Binder edits against an actinomycete polyketide cyclase

The binder covers a largely hydrophobic surface of a polyketide cyclase from an Actinomycetes bacterium. This surface is formed by a helical stretch near the target's C-terminus and a neighboring loop, with positively charged side chains around its edges.

Target sequence: MNLNHYEFHSAWSIDAVPGELFDALNDVMRYPLWWPEIKEVVDLGGEGHLIVARSLLPYNLRFESRPGVVDREAGILETIMTGDLEGYSRWKLSPEGIGTRVVFEERVDANKKLLRRLALVGRPLFIANHSLMMHRARRGMTVYMAGWSAARGGDR

The starting binder is an 89-residue miniprotein: MRYDFLLSEDGLSDDDRARLLRKARRGIESGDSDDDRAAAAMAYTFAVGTSPDTTAEERRFLRRARRVFREAYEKELADDDDDDFFDLD

Co-folded model of the target and the binder:
């Protein structure tokens, strides 16, 4: 049993058109505008990004993200992570009425020494913290897409 | 499972928050190991942050919690203070 391995699953219903939501999720440079815990994103070129995440917990996570599968028609956005987190995440988007059903999966190993040292006693808190981050991400995305639709309503 | 609780989009309920703060405070004050006290410090920091409406007492104790955590893991946290790539104010 690997105490430093984490698997997360979240599901959202977002009142936004699937194609627009896909474009927003594919725009990694703008994540800090809607996802509170994503503090900075630096363009590394070659479609890579360096991400700095800071939650309520008193440490930073720094990792690189690079695209995996990017399939707008299928509604699949994968991200390959290396650094403090190693593994992948995936957004899967499906039409749901006039909005979008979003399934998020993440499978990662925590490479940060702090997290590895504290895995036994801290694991439940890390899992709860991730759940909170995803709740805040959903709320932020909902607000962000409302502004997205208003600003772009005449165009698309 | 020492810090299990239910979360919502609005964070912790008032009761769960108060319970977590009390438990984490005791862990900081009476923990048997650096790891136990540090885990308690993380839990206290987390609980304070789940609400925008904090008390002066919470903010004062939060400073102690952060100090306990930093002192226990100073070497591991040094990478978090590296500003070569970012402004991490």
């Amino acid at each position: 049993m690997n105490l430093n391995h984490y698997e997360f699953h979240s599901a959202w219903s977002i009142d936004a058109v699937p194609g627009e939501l896909f474009d927003a999720l594919n725009d990694v440079m703008r994540y800090p505008l809607w996802w509170p815990e994503i503090k900075e994103v630096v363009d590394l070129g070659g479609e890579g990004h360096l991400i700095v995440a800071r939650s309520l917990l008193p440490y930073n996570l720094r990792f690189e993200s690079r695209p995996g599968v990017v399939d707008r028609e299928a509604g699949i956005l994968e991200t390959i992570m290396t650094g403090d987190l190693e593994g992948y995440s995936r957004w899967k988007l499906s039409p749901e009425g006039i909005g979008t059903r979003v399934v998020f999966e993440e499978r990662v190993d925590a490479n940060k020494k702090l997290l590895r040292r504290l895995a036994l006693v801290g694991r439940p808190l890390f899992i709860a913290n991730h759940s909170l981050m995803m709740h805040r991400a959903r709320r932020g995305m909902t607000v962000y897409m409302a502004g997205w639709s208003a600003a772009r309503g005449g165009d698309r | 499972m020492r810090y299990d609780f239910l979360l919502s989009e609005d964070g912790l309920s008032d009761d769960d928050r108060a319970r977590l703060l009390r438990k984490a405070r005791r862990g900081i004050e009476s923990g048997d190991s650096d790891d136990d006290r540090a885990a308690a410090a993380m839990a206290y920091t987390f609980a304070v942050g789940t609400s925008p409406d904090t008390t002066a007492e919470e903010r004062r104790f939060l400073r102690r919690a952060r100090r306990v955590f930093r002192e226990a893991y100073e070497k591991e946290l040094a990478d978090d203070d590296d500003d070569d790539f970012f402004d991490l104010d």

All structures and binding outcomes described here come from computer prediction, and none from experiment.

In the starting model, the binder's second helix lies across the middle of the surface, bringing A39, M42 and F46 against target residues that include L118, V121, L125 and L132. The third helix covers the target's P58 and L114, while the binder's N-terminal loop runs alongside target residues A128 to R139. Each mutant carries one edit to the binder and is compared with the baseline, meaning the best design so far.

1. Q: What does G49->A do in the binder's second helix? A: It is predicted to be deleterious. G49 only grazes the target's L56, and with alanine there the model cannot place the binder reliably. The added methyl group may crowd a close approach to the target's loop, though there is no trustworthy structure to confirm this. The starting design remains the baseline.

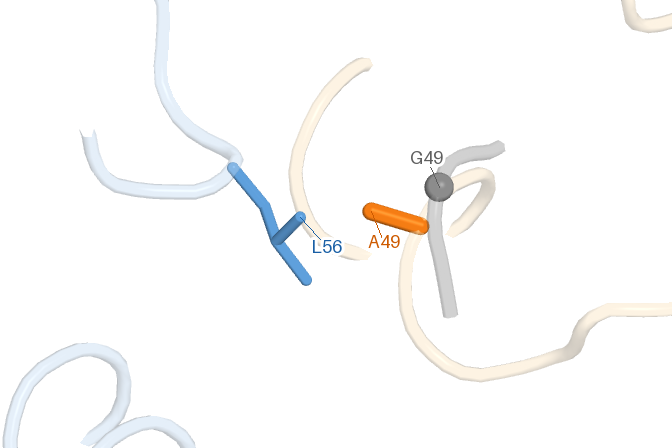
G49->A is shown near the target's L56, with the old side chain gray, the new one orange and target residues blue, as in all the close-ups. These views use one predicted model apiece and draw its polar contacts as dashes; the text goes by what most predictions agree on, which may be fewer bonds.

2. Q: How does L7->V, in the N-terminal loop, compare with the baseline? A: This mutant is a far better predicted binder. Leucine rests against the target's A128, S131 and L132. Valine keeps A128 and L132, gives up S131, and makes a hydrogen bond from its backbone to the target's H135. Elsewhere, the binder's M42 gains contact with the target's Y59, and its F85 with the target's P58. A shorter hydrophobic side chain plausibly lets the loop settle closer to the target helix while still covering its nonpolar surface. L7->V is carried forward.

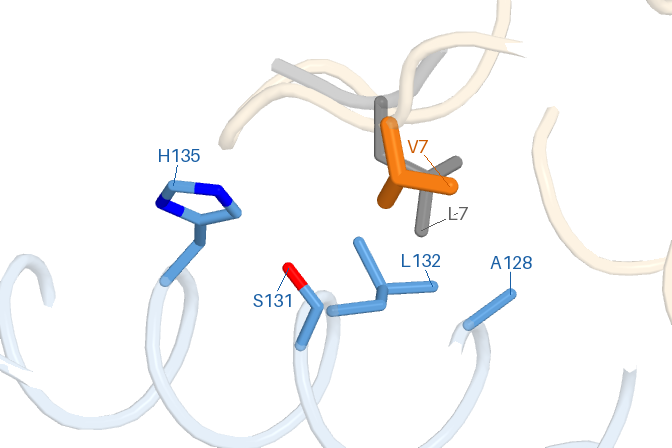
L7->V is shown with the target's A128, S131, L132 and H135.

3. Q: What follows from L77->F in the third helix? A: The edit is expected to hurt badly. L77 has no lasting contact with the target, and the phenylalanine mutant yields no dependable binding arrangement. Lost contacts at this position cannot account for the result, although a bulky ring might disturb the binder's own packing. The baseline keeps leucine.

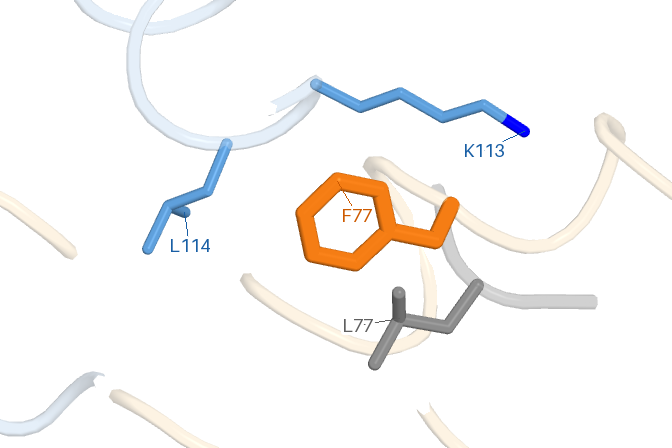
L77->F is shown near the target's K113 and L114, with the mutant laid onto the earlier design's pose.

4. Q: Does F85->Y, in the C-terminal tail, change predicted binding? A: It is predicted to be neutral. Phenylalanine lies against the target's P58 and Y59. Tyrosine keeps both, also reaches the target's R54, and forms a hydrogen bond to the backbone of Y59. These additions bring no clear gain, perhaps because a polar bond on an exposed tail largely replaces bonds to water. The edit is not kept.

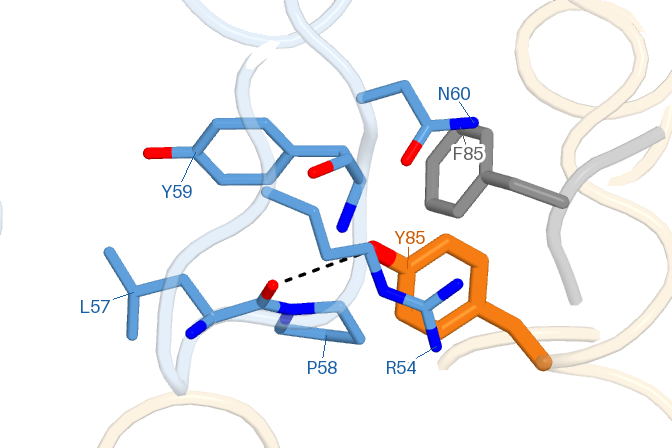
F85->Y is shown with the target's R54, L57, P58, Y59 and N60, with the old binder laid onto the new pose.

5. Q: What is the effect of F46->V in the second helix? A: The mutant is a much poorer predicted binder. The ring of F46 bridges the target's loop, at L56 and L57, and its helix, at L125, N129 and L132. With valine, the model finds no convincing placement for the binder. Valine is hydrophobic too, but probably lacks the reach and broad face needed to join these two parts of the surface. F46 stays.

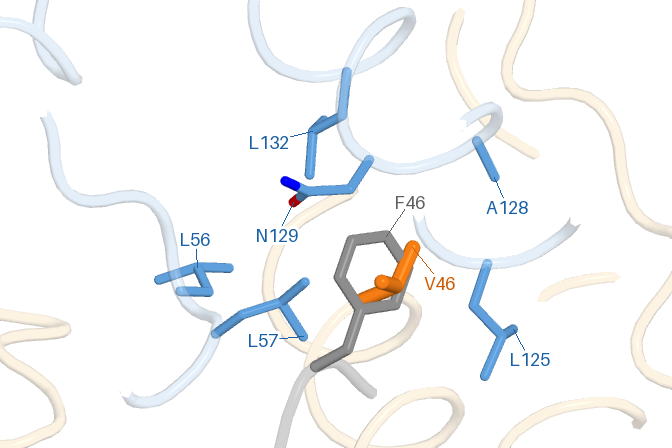
F46->V is shown with the target's L56, L57, L125, A128, N129 and L132.

6. Q: How does the design fare with L88->N, next to the C-terminus? A: The change is predicted to be harmless, though it offers no advantage. Neither leucine nor asparagine holds a contact with the target. The exchange of a greasy side chain for a polar one presumably matters little so far out on the tail. The baseline is unchanged.

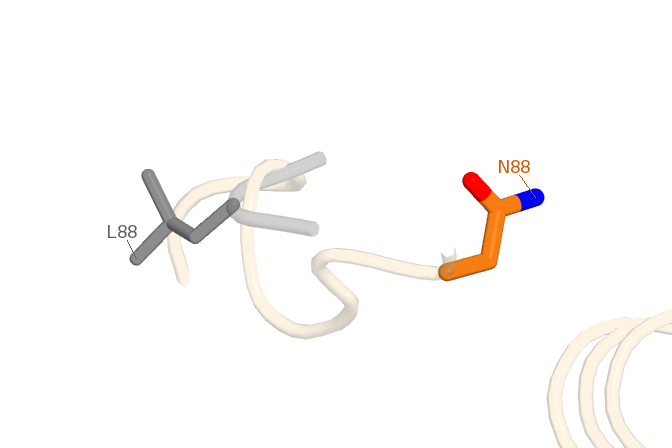
L88->N is shown with the old binder laid onto the new pose and no target residue close enough to draw.

7. Q: What happens with F85->T in the tail? A: This edit is expected neither to help nor to hurt. The small, polar threonine gives up the contacts that phenylalanine makes with the target's P58 and Y59. Together with the tyrosine mutant, this suggests that position 85 contributes little: contacts can be added or removed here with about the same result. Phenylalanine is retained.

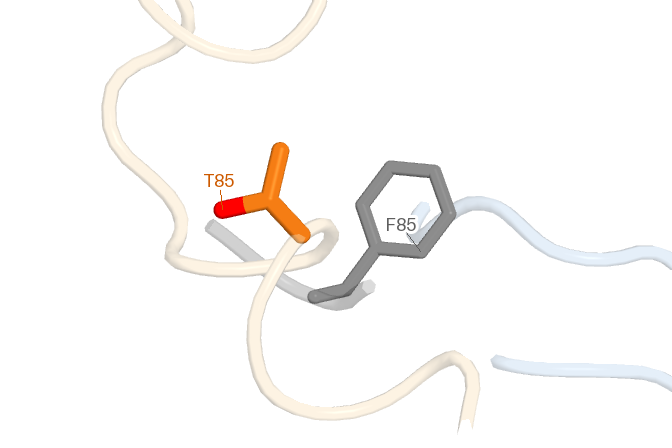
F85->T is shown with the old binder laid onto the new pose and no target residue within drawing range.

8. Q: What does M42->H do in the second helix? A: It is predicted to be strongly deleterious. Methionine nestles among the target's P58, Y59, L118, L125 and F126, whereas histidine keeps only L125 and picks up L57. The surroundings also shift: the binder's D35 loses the target's L118, while its F69 gains L118, its E76 gains L114, and the backbone of its A72 hydrogen bonds to R117. These gains do not compensate. A rigid, polar ring seems poorly suited to a greasy hollow that flexible methionine can fill. M42 stays.

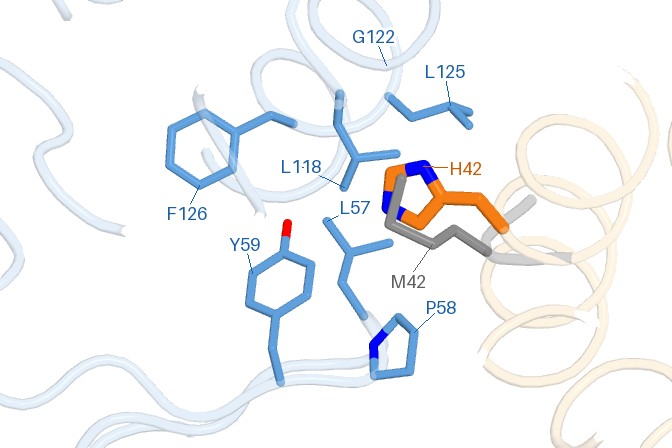
M42->H is shown with the target's L57, P58, Y59, L118, G122, L125 and F126.

9. Q: How does E76->D, in the third helix, fare? A: The prediction is that it is very harmful. Both glutamate and aspartate form a salt bridge with the target's R117, so the contacts do not explain the loss. Aspartate is shorter by one methylene group and generally less favorable in a helix, and either difference could put strain on the arrangement. The baseline keeps glutamate.

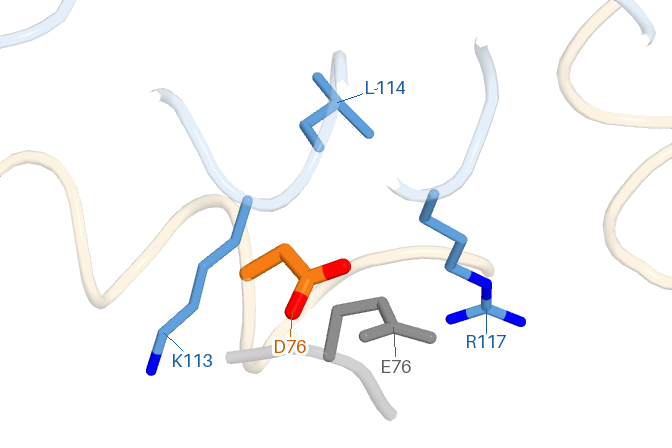
E76->D is shown with the target's K113, L114 and R117.

10. Q: What comes of F46->M in the second helix? A: It is expected to hurt severely. In place of the complex in which phenylalanine meets the target's L56, L57, L125, N129 and L132, the model gives only an uncertain placement. Methionine is longer than valine and still fares badly, which suggests that this site favors a flat, rigid aromatic ring over hydrophobic length alone. The edit is dropped.

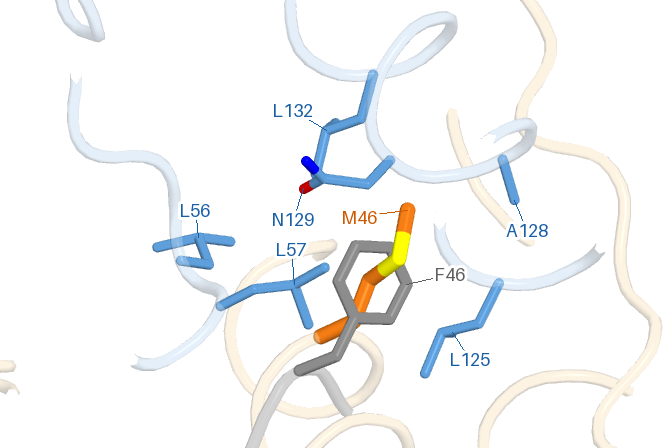
F46->M is shown with the target's L56, L57, L125, A128, N129 and L132.

11. Q: What is the result of D80->F, just beyond the third helix? A: A much poorer predicted binder results. D80 has no persistent target contact in the baseline, and the mutant cannot be positioned with confidence, so the contacts offer no explanation. One possibility is that an acidic residue suits the positively charged edge near the target's K113 better than an exposed aromatic ring does. D80 is retained.

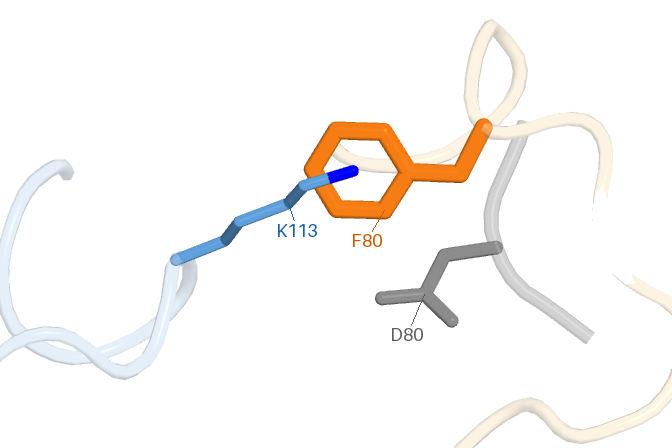
D80->F is shown near the target's K113, with the mutant laid onto the earlier design's pose.

12. Q: How does A43->Q, in the second helix, compare? A: The edit is predicted to be highly deleterious. Alanine just brushes the target's L125, and with glutamine no reliable complex emerges. A light contact need not mean spare room: the longer side chain probably either crowds the interface or buries a polar amide against leucine. Alanine stays in the baseline.

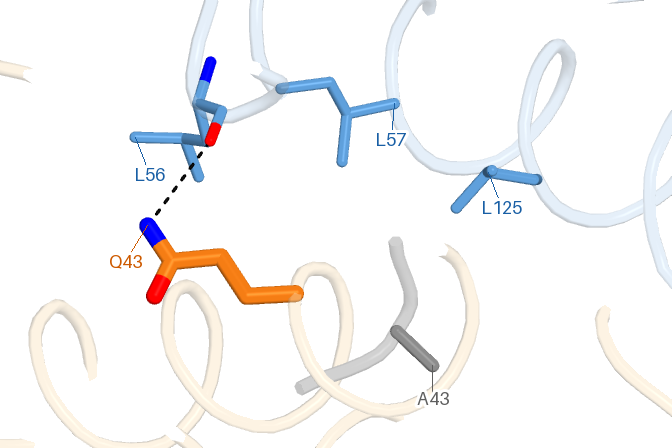
A43->Q is shown with the target's L56, L57 and L125.

13. Q: What does A39->V do in the same helix? A: It is predicted to be strongly beneficial. Alanine touches only the target's V121, while valine extends to L118 and G122 as well. Nearby, the binder's A43 now settles against the target's L125 as M42 releases it. Because G122 has no side chain, it probably leaves a dip in the target helix that valine's branched, nonpolar side chain can fill. The edit is carried forward, making L7->V/A39->V the baseline.

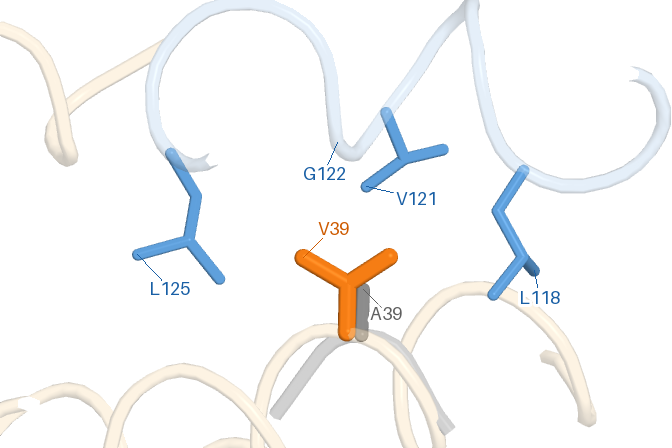
A39->V is shown with the target's L118, V121, G122 and L125.

14. Q: What is the effect of F69->M in the third helix? A: The predicted effect is neutral. Phenylalanine contacts the target's P58 and L114. Methionine keeps P58 alone, but the binder's M42 takes up contact with L114. That patch thus stays covered, which may be why the ring is dispensable here. With no clear gain, F69 is kept.

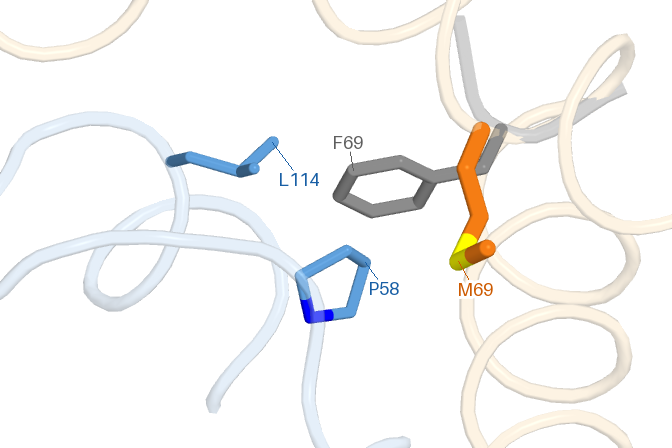
F69->M is shown with the target's P58 and L114.

15. Q: How does the design respond to R2->L, next to the N-terminus? A: The edit is expected to do substantial harm. Neither arginine nor leucine maintains a contact with the target, yet the modelled binder sits differently on it. Direct contacts do not explain this; removing the charge might alter how the N-terminal loop arranges itself. The baseline keeps arginine.

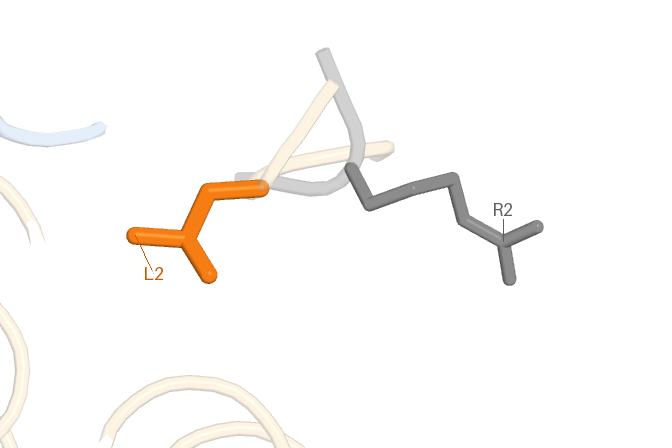
R2->L is shown with the old binder laid onto the new pose and no target residue near enough to draw.

16. Q: Does D36->E, in the second helix, change predicted binding? A: It is predicted to be harmless but no more helpful than the original. Aspartate and glutamate both merely skim the target's V121. The charge is preserved, and at the rim of the interface the extra length probably extends into solvent. The edit is not adopted.

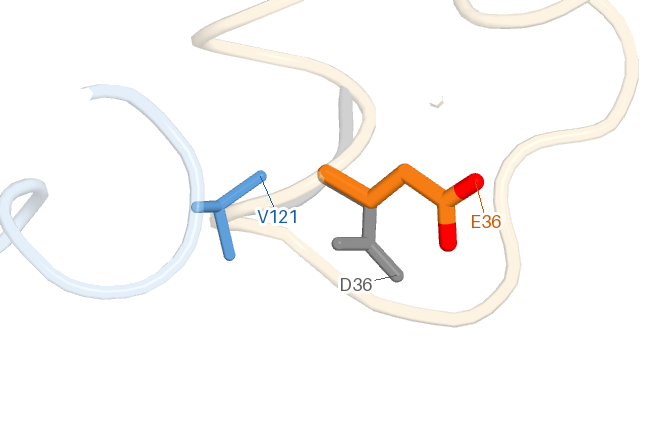
D36->E is shown with the target's V121.

17. Q: What follows from F46->Y in the second helix? A: The mutant is about as good a predicted binder as the baseline. Tyrosine keeps the contacts with the target's L56, L57, L125, N129 and L132, adds A128, and hydrogen bonds to the backbone of A128. The binder's N-terminal loop shifts: L6 gains the target's L125, but F5 loses A128, and V7 loses A128 and L132. The gains and losses may cancel. Set beside the valine and methionine mutants, this supports the inference that the aromatic ring is what counts. Phenylalanine is retained.

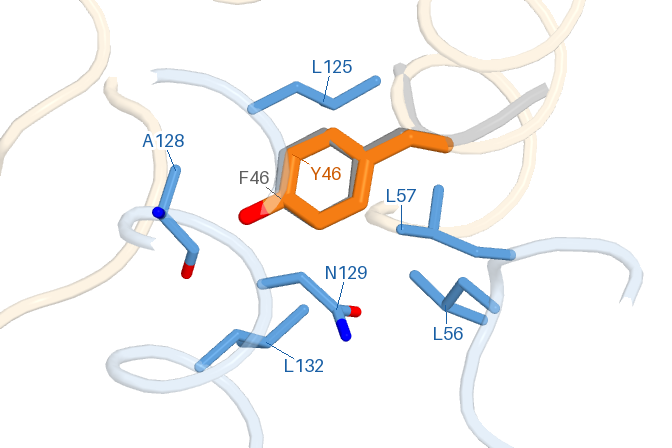
F46->Y is shown with the target's L56, L57, L125, A128, N129 and L132.

The best design overall is L7->V/A39->V, a far better predicted binder than the start, with a confidently modelled interface.

Final sequence: MRYDFLVSEDGLSDDDRARLLRKARRGIESGDSDDDRAVAAMAYTFAVGTSPDTTAEERRFLRRARRVFREAYEKELADDDDDDFFDLD

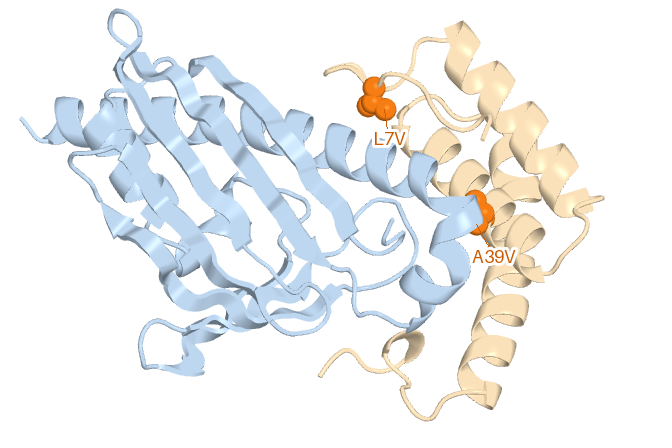
The whole final complex is shown with the target pale blue, the binder pale orange and the side chains that differ from the start as orange spheres.

For this target, the predictions favor a closely fitted hydrophobic center on the binder's second helix. They favor an aromatic ring, phenylalanine or tyrosine, at position 46 to span the target's L56, L57, L125 and L132. A flexible, nonpolar methionine at 42 suits the target's P58, Y59, L118 and F126, and valine at 39 suits its L118, V121 and G122. Beside these, small residues are preferred, with alanine at 43 and glycine at 49.

Around that center, the predictions favor valine at binder position 7, against the target's A128 and L132 and with its backbone bonded to H135. Acidic residues meet the target's basic rim: the binder's D35 and E76 pair with R117, E9 with R138, and D84 with K112. Only E76 among these is tested, and there glutamate is strongly preferred to aspartate. Binder positions 36, 69, 85 and 88 tolerate the substitutions tried.

The predictions argue against valine or methionine at 46, histidine at 42, and larger side chains like those tried at 43 and 49. They also disfavor R2->L, L77->F and D80->F, so a position with little or no target contact should not be assumed free to take a larger or more hydrophobic residue.